Biochemist: The target is a PAP2 family phosphatase from Actinomycetota: MDLELLRLLRTRGHWPPLERAVRVYAHAGENGLLWHGVAALGLVLDRSRRPIYLRAMRVVVVALIANTAVKQVVRRARPVLGDDLPPLVATLSGRSYPSAHAATSFAAAGALGRALPSPPLYAAAGAMALSRPYLGVHYPSDVAAGAFLGRALERLM

The starting minibinder is: SRAEEYLRRAREKIREDFEPLEKHDEPGPSYDFVREKYEELEANPENAERVLFLLELRADMAD

Computed backbone of the complex, before any changes:
Amino acid sequence: MDLELLRLLRTRGHWPPLERAVRVYAHAGENGLLWHGVAALGLVLDRSRRPIYLRAMRVVVVALIANTAVKQVVRRARPVLGDDLPPLVATLSGRSYPSAHAATSFAAAGALGRALPSPPLYAAAGAMALSRPYLGVHYPSDVAAGAFLGRALERLM
Amino acid sequence: SRAEEYLRRAREKIREDFEPLEKHDEPGPSYDFVREKYEELEANPENAERVLFLLELRADMAD
């Protein structure tokens, strides 16, 4: 199921402009960069809600640290779909479970949702999470676990 | 020895990191980081454990 769904996501809806767009979007999500950017704009443009944006930055950092710690314990190898379906982005021999992109994105969506409309935030977080199986670098279960971790950490903070 | 093992693993990790960065033509901060650690390891082989730790940490954070 996990591998079958990954294979479907890696082979359906692929054309070069979309693949490039997904790579660019996913790159912006490294280390929670996109979400820190949104929070930083909020600090400047929405001064009355500055504590919410500062908290969002802390939550994203905590999600990244916790996700990295879990990766070092679980040590799941990244998926290999064969020579005909290589990953579409470089990964530096990191661990697969859980997905840091999903964890930081869903933590951010939860935190920023206290100041900004939630539906677009979760849509962006969902797109960021789905970008990883689309690019062939995570199992869907890695992404689901990351999303859960990120949301759980945001609620506990 | 333990020190020789860390040196071997650090060198292997560096080689493993360069391959995908070159294959996907992704020079930039990640490539520069790996090159910096390579140069540090060559100048100070005794730092192998720290170099290996930082390479693995950076890779896991980058996702």
């Amino acid at each position: 199921m996990d591998l079958e769904l990954l294979r479907l996501l890696r082979t359906r809806g692929h054309w070069p402009p979309l693949e490039r767009a997904v790579r660019v979007y996913a790159h912006a999500g490294e280390n929670g960069l996109l979400w820190h950017g949104v929070a930083a704009l909020g600090l400047v443009l929405d001064r009355s809600r500055r504590p919410i944006y500062l908290r969002a930055m802390r939550v994203v950092v905590v999600a990244l640290i916790a996700n990295t710690a879990v990766k070092q314990v679980v040590r799941r190898a990244r998926p290999v779909l064969g020579d005909d379906l290589p990953p579409l982005v470089a990964t530096l021999s990191g661990r697969s479970y859980p997905s840091a992109h999903a964890a930081t994105s869903f933590a951010a969506a939860g935190a920023l949702g206290r100041a900004l409309p939630s539906p677009p935030l979760y849509a962006a977080a969902g797109a960021m999470a789905l970008s990883r199986p689309y690019l062939g670098v995570h199992y869907p279960s890695d992404v689901a676990a990351g999303a859960f971790l990120g949301r759980a950490l945001e609620r506990l903070m | 020895s333990r020190a020789e093992e860390y040196l071997r693993r650090a060198r292997e990790k560096i080689r493993e990191d360069f391959e995908p960065l070159e294959k996907h033509d992704e020079p930039g901060p990640s490539y520069d980081f790996v090159r910096e650690k390579y140069e540090e390891l060559e100048a100070n082989p005794e730092n192998a454990e720290r170099v290996l730790f930082l390479l693995e940490l950076r890779a896991d954070m980058a996702d």

Structural biologist: None of these binders has been made or tested, so every structure and outcome is a prediction.

Biochemist: Would changing the binder's lysine 13 to glutamate and aspartate 60 to glutamine give me a better binder?

Structural biologist: No, a worse one is predicted. Lys13 hydrogen-bonds to the backbone of target Leu92, and Asp60 rests against target Lys71. The variant cannot be placed reliably on the target, and neither edit can be blamed alone. The starting design remains our baseline.

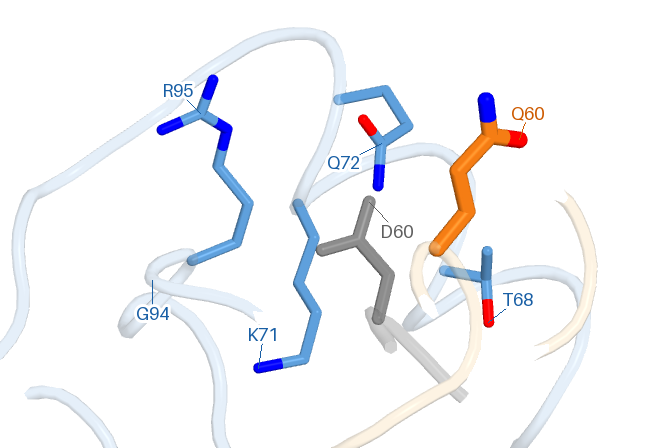
Aspartate 60 to glutamine is shown with the old side chain gray, the new one orange, and target residues, including Lys71 and Arg95, blue. These views use one predicted model apiece and draw its polar contacts as dashes; the text follows the consensus of the predictions, so the two can differ.

Biochemist: I need at least the baseline's binding. Does proline 20 to serine with leucine 57 to isoleucine clear that bar?

Structural biologist: Yes, it is predicted to far surpass it, and becomes the baseline. Pro20 lay against target Ala90, whereas Ser20 hydrogen-bonds to the backbone of target Thr91. Binder His24 and Glu26 also pick up target Arg23. Residue 57 only grazes the target either way, so serine's hydroxyl is the likelier cause, though this step doesn't isolate it.

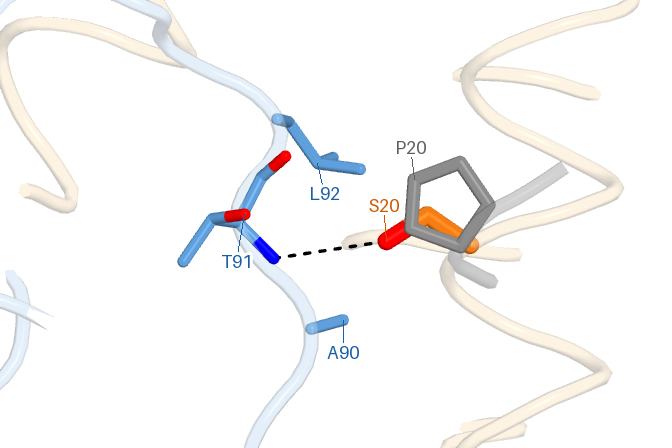
Proline 20 to serine is shown beside target Ala90, Thr91 and Leu92.

Biochemist: Briefly, serine 30 to asparagine and binding?

Structural biologist: It improves predicted binding, and we keep it. Serine hardly reached target Glu30 and Leu92. Asparagine hydrogen-bonds to the former and packs against the latter, probably because its longer side chain spans the gap.

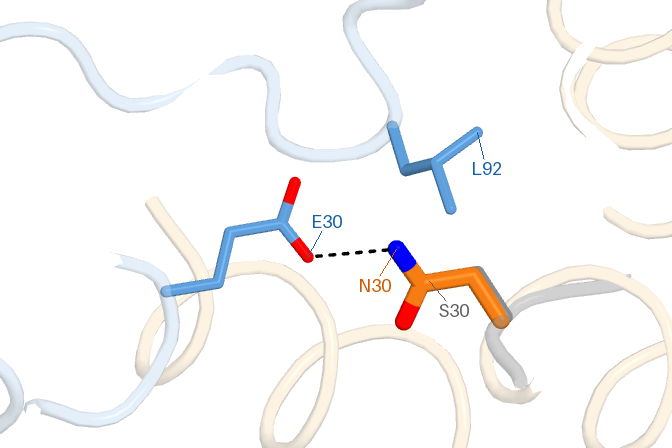
Serine 30 to asparagine is shown with target Glu30 and Leu92.

Biochemist: Would ordering aspartate 17 to asparagine get me a better binder?

Structural biologist: No, an equivalent one is expected, so Asp17 stays. Either residue leans on target Leu92 from the first helix, suggesting that the charge matters little here.

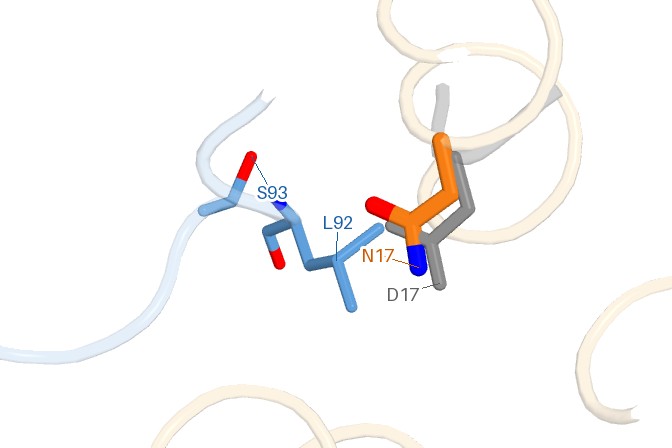
Aspartate 17 to asparagine is shown near target Leu92 and Ser93.

Biochemist: Does aspartate 63 to asparagine at least match the baseline?

Structural biologist: No, it falls short in the prediction. Asp63, the binder's last residue, forms salt bridges with target Lys71, Arg78 and Arg132, and hydrogen bonds with target Ser99, His101 and His138. Asparagine is left bonding only through its own backbone. Since the side chains are similar in size, this pocket appears to want the negative charge.

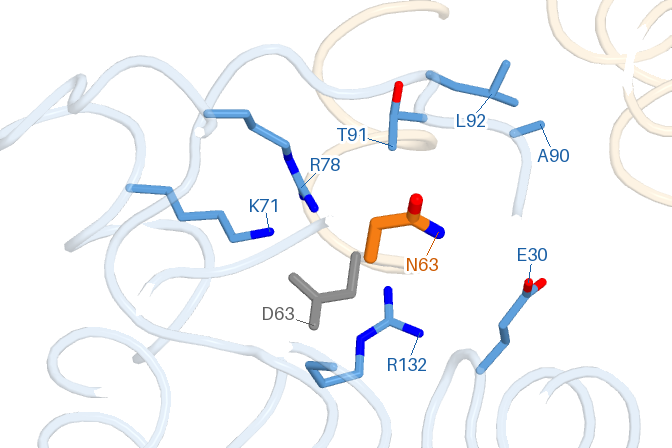
Aspartate 63 to asparagine is shown with target Lys71, Arg78 and Arg132.

Biochemist: What do aspartate 17 to asparagine, glutamate 19 to alanine and arginine 58 to histidine do together?

Structural biologist: They greatly impair predicted binding, leaving no trustworthy bound arrangement. The edit at 17, beside target Leu92, was neutral alone, and binder Glu19 and Arg58 had no stable target contacts, so the contacts don't explain this.

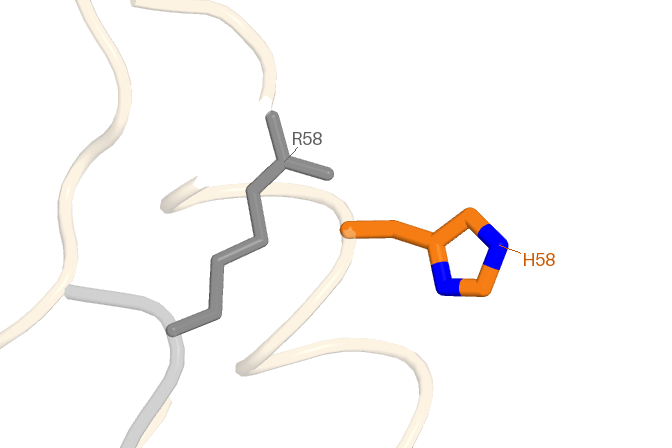
Arginine 58 to histidine is overlaid on the earlier design's pose, with no target residue close enough to draw.

Biochemist: Would proline 27 to tyrosine, arginine 58 to histidine and alanine 59 to glycine give me a better binder?

Structural biologist: Yes, a better one is predicted, and all three carry forward. Loop residue 27 still has no lasting contact, His58 just brushes target Leu92, and Gly59 gives up alanine's packing against target Leu92 and Ser93. Binder Ser20 gains contact with target Ala90, while Asp63 loses its salt bridge to target Arg78. None of that clearly accounts for the gain.

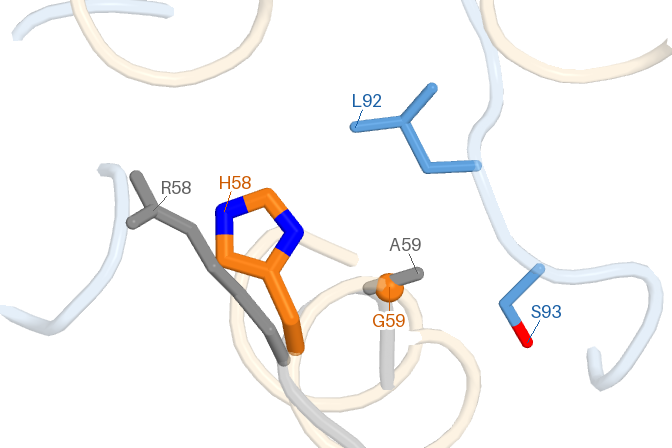
Alanine 59 to glycine and arginine 58 to histidine are shown near target Leu92 and Ser93.

Biochemist: Does glutamate 26 to arginine clear the bar this baseline sets?

Structural biologist: No, its computed binding falls short. From the binder's loop, Glu26 forms a salt bridge with target Arg23 and hydrogen-bonds to target His27 and the Ala90 backbone. Arginine keeps His27 and pairs with target Glu30, but loses Arg23 and Ala90. The new salt bridge apparently doesn't repay that loss.

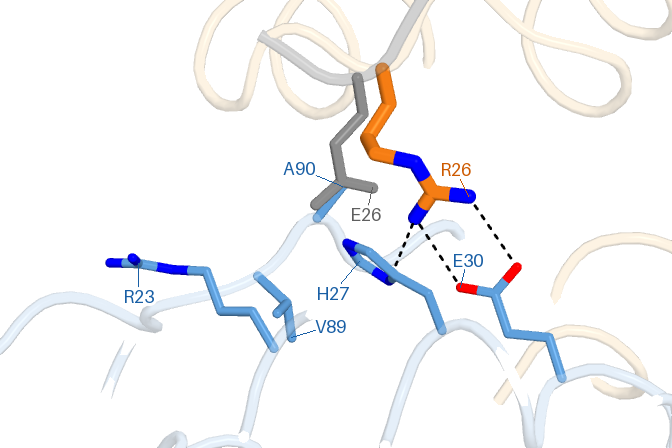
Glutamate 26 to arginine is shown among target Arg23, His27, Glu30 and Ala90.

Biochemist: Briefly, histidine 24 to arginine, methionine 61 to alanine and alanine 62 to glycine?

Structural biologist: They severely impair predicted binding, and no convincing complex emerges. His24 lay along target residues 87 to 90, hydrogen-bonding to their backbone, and Met61 covered target Leu64 and Thr68. Ala62 made little contact, though glycine could loosen its helix. Any of these edits might contribute.

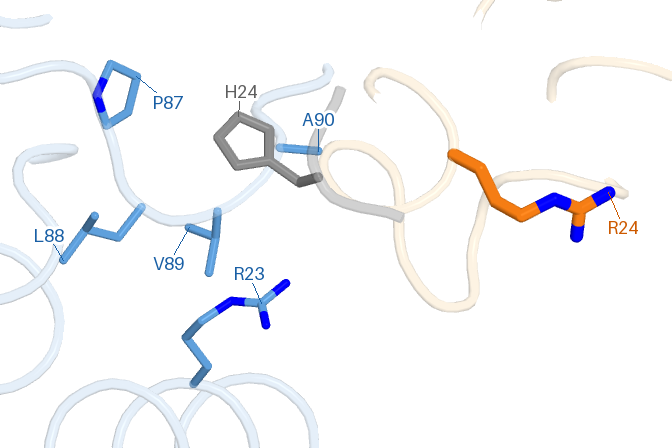
Histidine 24 to arginine is overlaid on the earlier design's pose, beside target Arg23 and Pro87 through Ala90.

Biochemist: Would I do better ordering lysine 13 to arginine, aspartate 17 to proline and serine 20 to alanine?

Structural biologist: No, expect a far worse binder. Positions 13 and 20 lose their hydrogen bonds to the target backbone at Leu92 and Thr91. Pro17 still touches Leu92, but proline lacks a backbone amide hydrogen and may distort the first helix. New salt bridges from binder Glu56 to target Arg75 and Arg95 don't rescue it.

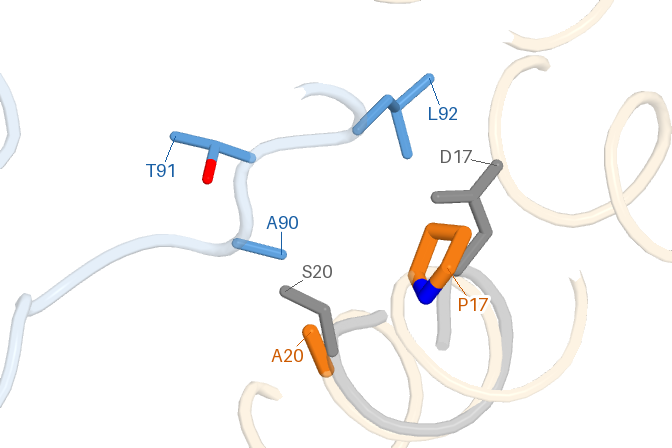
Serine 20 to alanine and aspartate 17 to proline are shown with target Ala90, Thr91 and Leu92.

Biochemist: Is alanine 62 to tyrosine at least as good as the baseline?

Structural biologist: No, it is predicted to fall short. Alanine scarcely met the target, while tyrosine packs against target Glu30 and Leu92 and hydrogen-bonds to the Ala90 backbone. Added contacts don't explain a loss, though the ring may be awkward to accommodate beside binder Asp63.

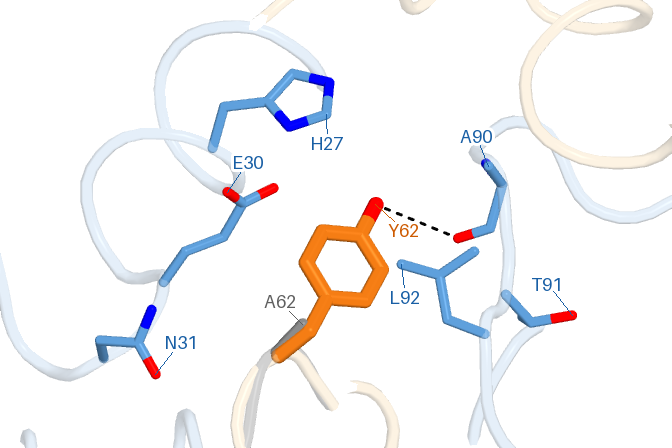
Alanine 62 to tyrosine is shown with target Glu30, Asn31, Ala90 and Leu92.

Biochemist: Serine 20 to tyrosine plus aspartate 63 to tryptophan, and binding?

Structural biologist: Greatly impaired in the prediction, with no dependable placement. The edits remove the hydroxyl that bonded to target Thr91 and the carboxylate that paired with target Lys71 and Arg132. Large rings plausibly fit these sites poorly, but their effects aren't separated.

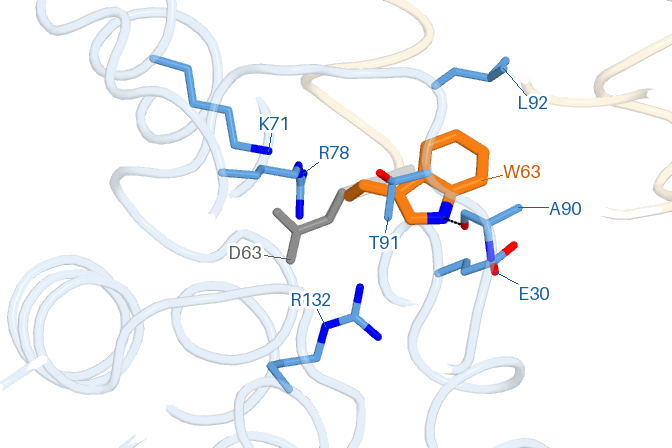
Aspartate 63 to tryptophan is shown with target Lys71, Arg78 and Arg132.

Biochemist: Would serine 20 to aspartate give me a better binder?

Structural biologist: No, it is modelled as equivalent, so Ser20 stays. Aspartate preserves the contact with target Ala90 and the bond to the Thr91 backbone, adding one to the Leu92 backbone. Either small polar side chain seems to serve.

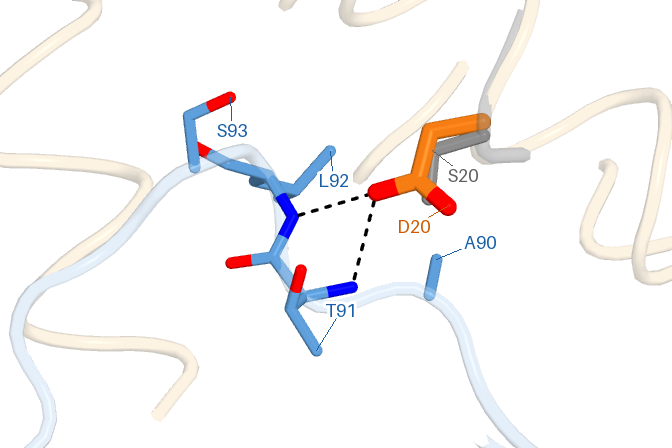
Serine 20 to aspartate is shown along target Ala90 through Ser93.

Biochemist: Does serine 20 to aspartate clear the bar when joined by histidine 24 to phenylalanine and glutamate 26 to aspartate?

Structural biologist: No, predicted binding falls short. Phe24 still lies on target Leu88, Val89 and Ala90, but loses histidine's hydrogen bonds. The shorter Asp26 loses target Arg23, His27 and Ala90, and sits near the like charge of target Glu30. Since Asp20 was neutral alone, suspicion falls on the other edits.

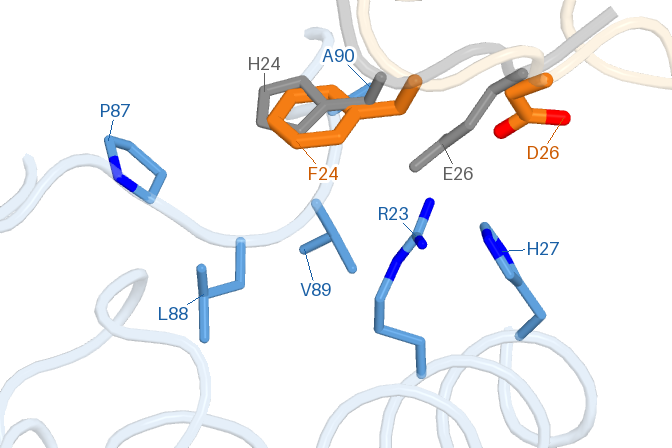
Histidine 24 to phenylalanine and glutamate 26 to aspartate are shown with target Arg23, His27 and Pro87 through Ala90.

Biochemist: Briefly, lysine 13 to glutamate with asparagine 30 to glutamine?

Structural biologist: That impairs computed binding. Gln30 retains asparagine's contacts with target Glu30 and Leu92, but Glu13 cannot donate lysine's hydrogen bond to the Leu92 backbone. Binder His24 and Glu26 also lose their bonds to target Arg23. This points toward position 13 without proving it.

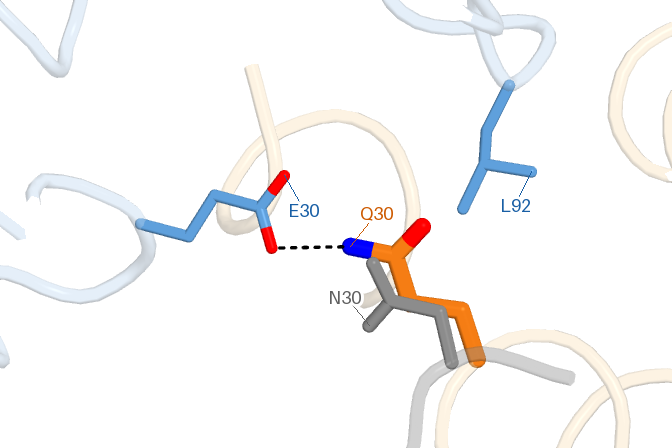
Asparagine 30 to glutamine is shown beside target Glu30 and Leu92.

Biochemist: Would ordering aspartate 17 to leucine with methionine 61 to histidine improve on what I have?

Structural biologist: No, a far worse binder is predicted. Leu17 still meets target Leu92, and His61 keeps methionine's packing against target Leu64 and Thr68 while adding hydrogen bonds to target Asn31 and Thr68. Binder Lys13 loses its bond to Leu92, but the contacts hardly explain so large a drop.

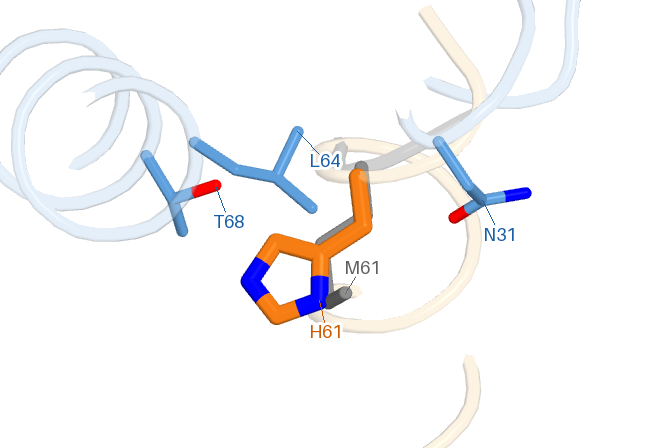
Methionine 61 to histidine is shown with target Asn31, Leu64 and Thr68.

Biochemist: Does a step with glycine 59 to lysine, aspartate 60 to leucine and aspartate 63 to glutamate hold the baseline's level?

Structural biologist: No, it is predicted to fall far short, with no reliable docking. Leucine cannot reproduce Asp60's salt bridge to target Arg95 or its hydrogen bond to target Ser93, and Lys59 adds bulk where glycine skimmed the target. Glu63 keeps the charge but may be too long for the pocket. Any of these could matter.

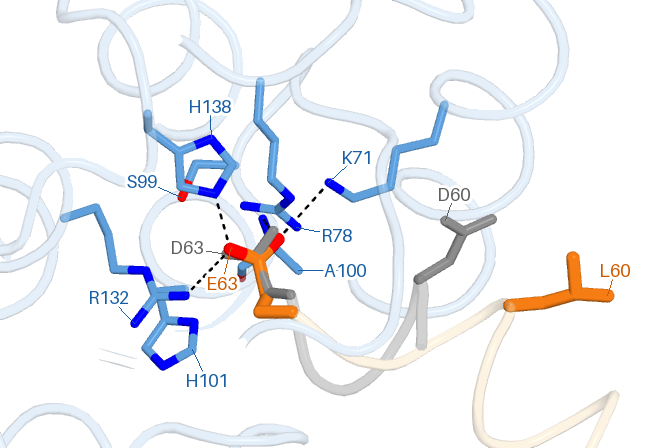
Aspartate 63 to glutamate and aspartate 60 to leucine are shown with target Lys71, Arg78, His101, Arg132 and His138.

Biochemist: What about arginine 9 to glutamate, histidine 24 to tyrosine and aspartate 63 to glutamine?

Structural biologist: They impair predicted binding. Residue 9 has no steady contact either way, and Tyr24 keeps most of histidine's contacts, though not the bond to target Ala90. Gln63 loses the salt bridges to target Lys71 and Arg132 and turns toward target residues 90 to 92. That echoes the lost charge with asparagine, although it isn't isolated here.

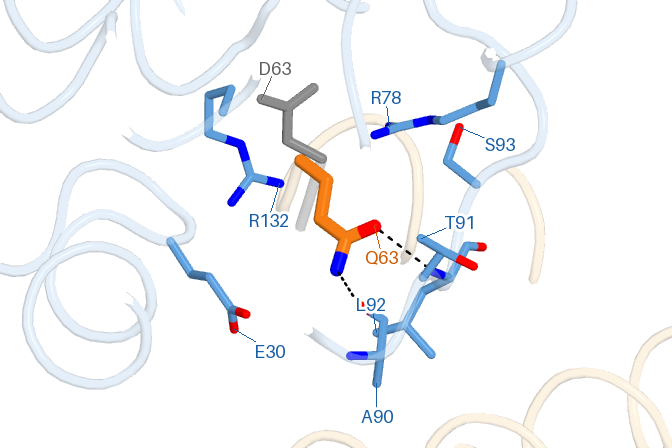
Aspartate 63 to glutamine is shown with target Arg78, Arg132 and Ala90 through Ser93.

Biochemist: Which design comes out best?

Structural biologist: The one carrying proline 20 to serine, leucine 57 to isoleucine, serine 30 to asparagine, proline 27 to tyrosine, arginine 58 to histidine and alanine 59 to glycine. It is predicted to bind far better than the start, with a confidently modelled interface: SRAEEYLRRAREKIREDFESLEKHDEYGPNYDFVREKYEELEANPENAERVLFLLEIHGDMAD

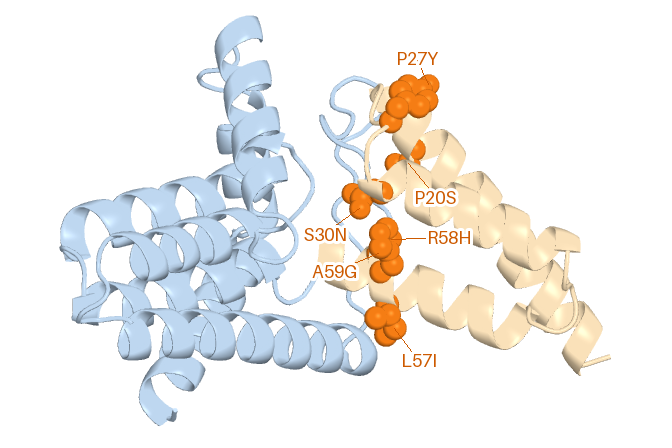
The final complex shows the target in pale blue and the binder in pale orange, with side chains that differ from the start as orange spheres.

Biochemist: So what does this target want from a binder?

Structural biologist: The predictions favor aspartate at binder position 63, reaching into the basic pocket around target Lys71, Arg78 and Arg132. Even asparagine does worse. Nearby, they favor a small residue at 62 over tyrosine, with Met61 against target Leu64 and Thr68 and Asp60 paired with target Arg95.

They also favor hydrogen bonds to the backbone of the target loop from Pro87 to Leu92, supplied by binder Lys13, His24, Glu26 and a serine or aspartate at 20. Glu26 additionally pairs with target Arg23, and binder Asn30 bonds to target Glu30. Target Leu92 is surrounded by binder Leu21, Asn30 and either aspartate or asparagine at 17. The case for Lys13, His24, Asp60 and Met61 is less direct, since they change only alongside other edits.

The predictions argue against neutralizing 63, reversing the charge at 26 or adding bulk at 62 and, more tentatively, against proline at 17 or giving up the hydrogen bonds to the target loop.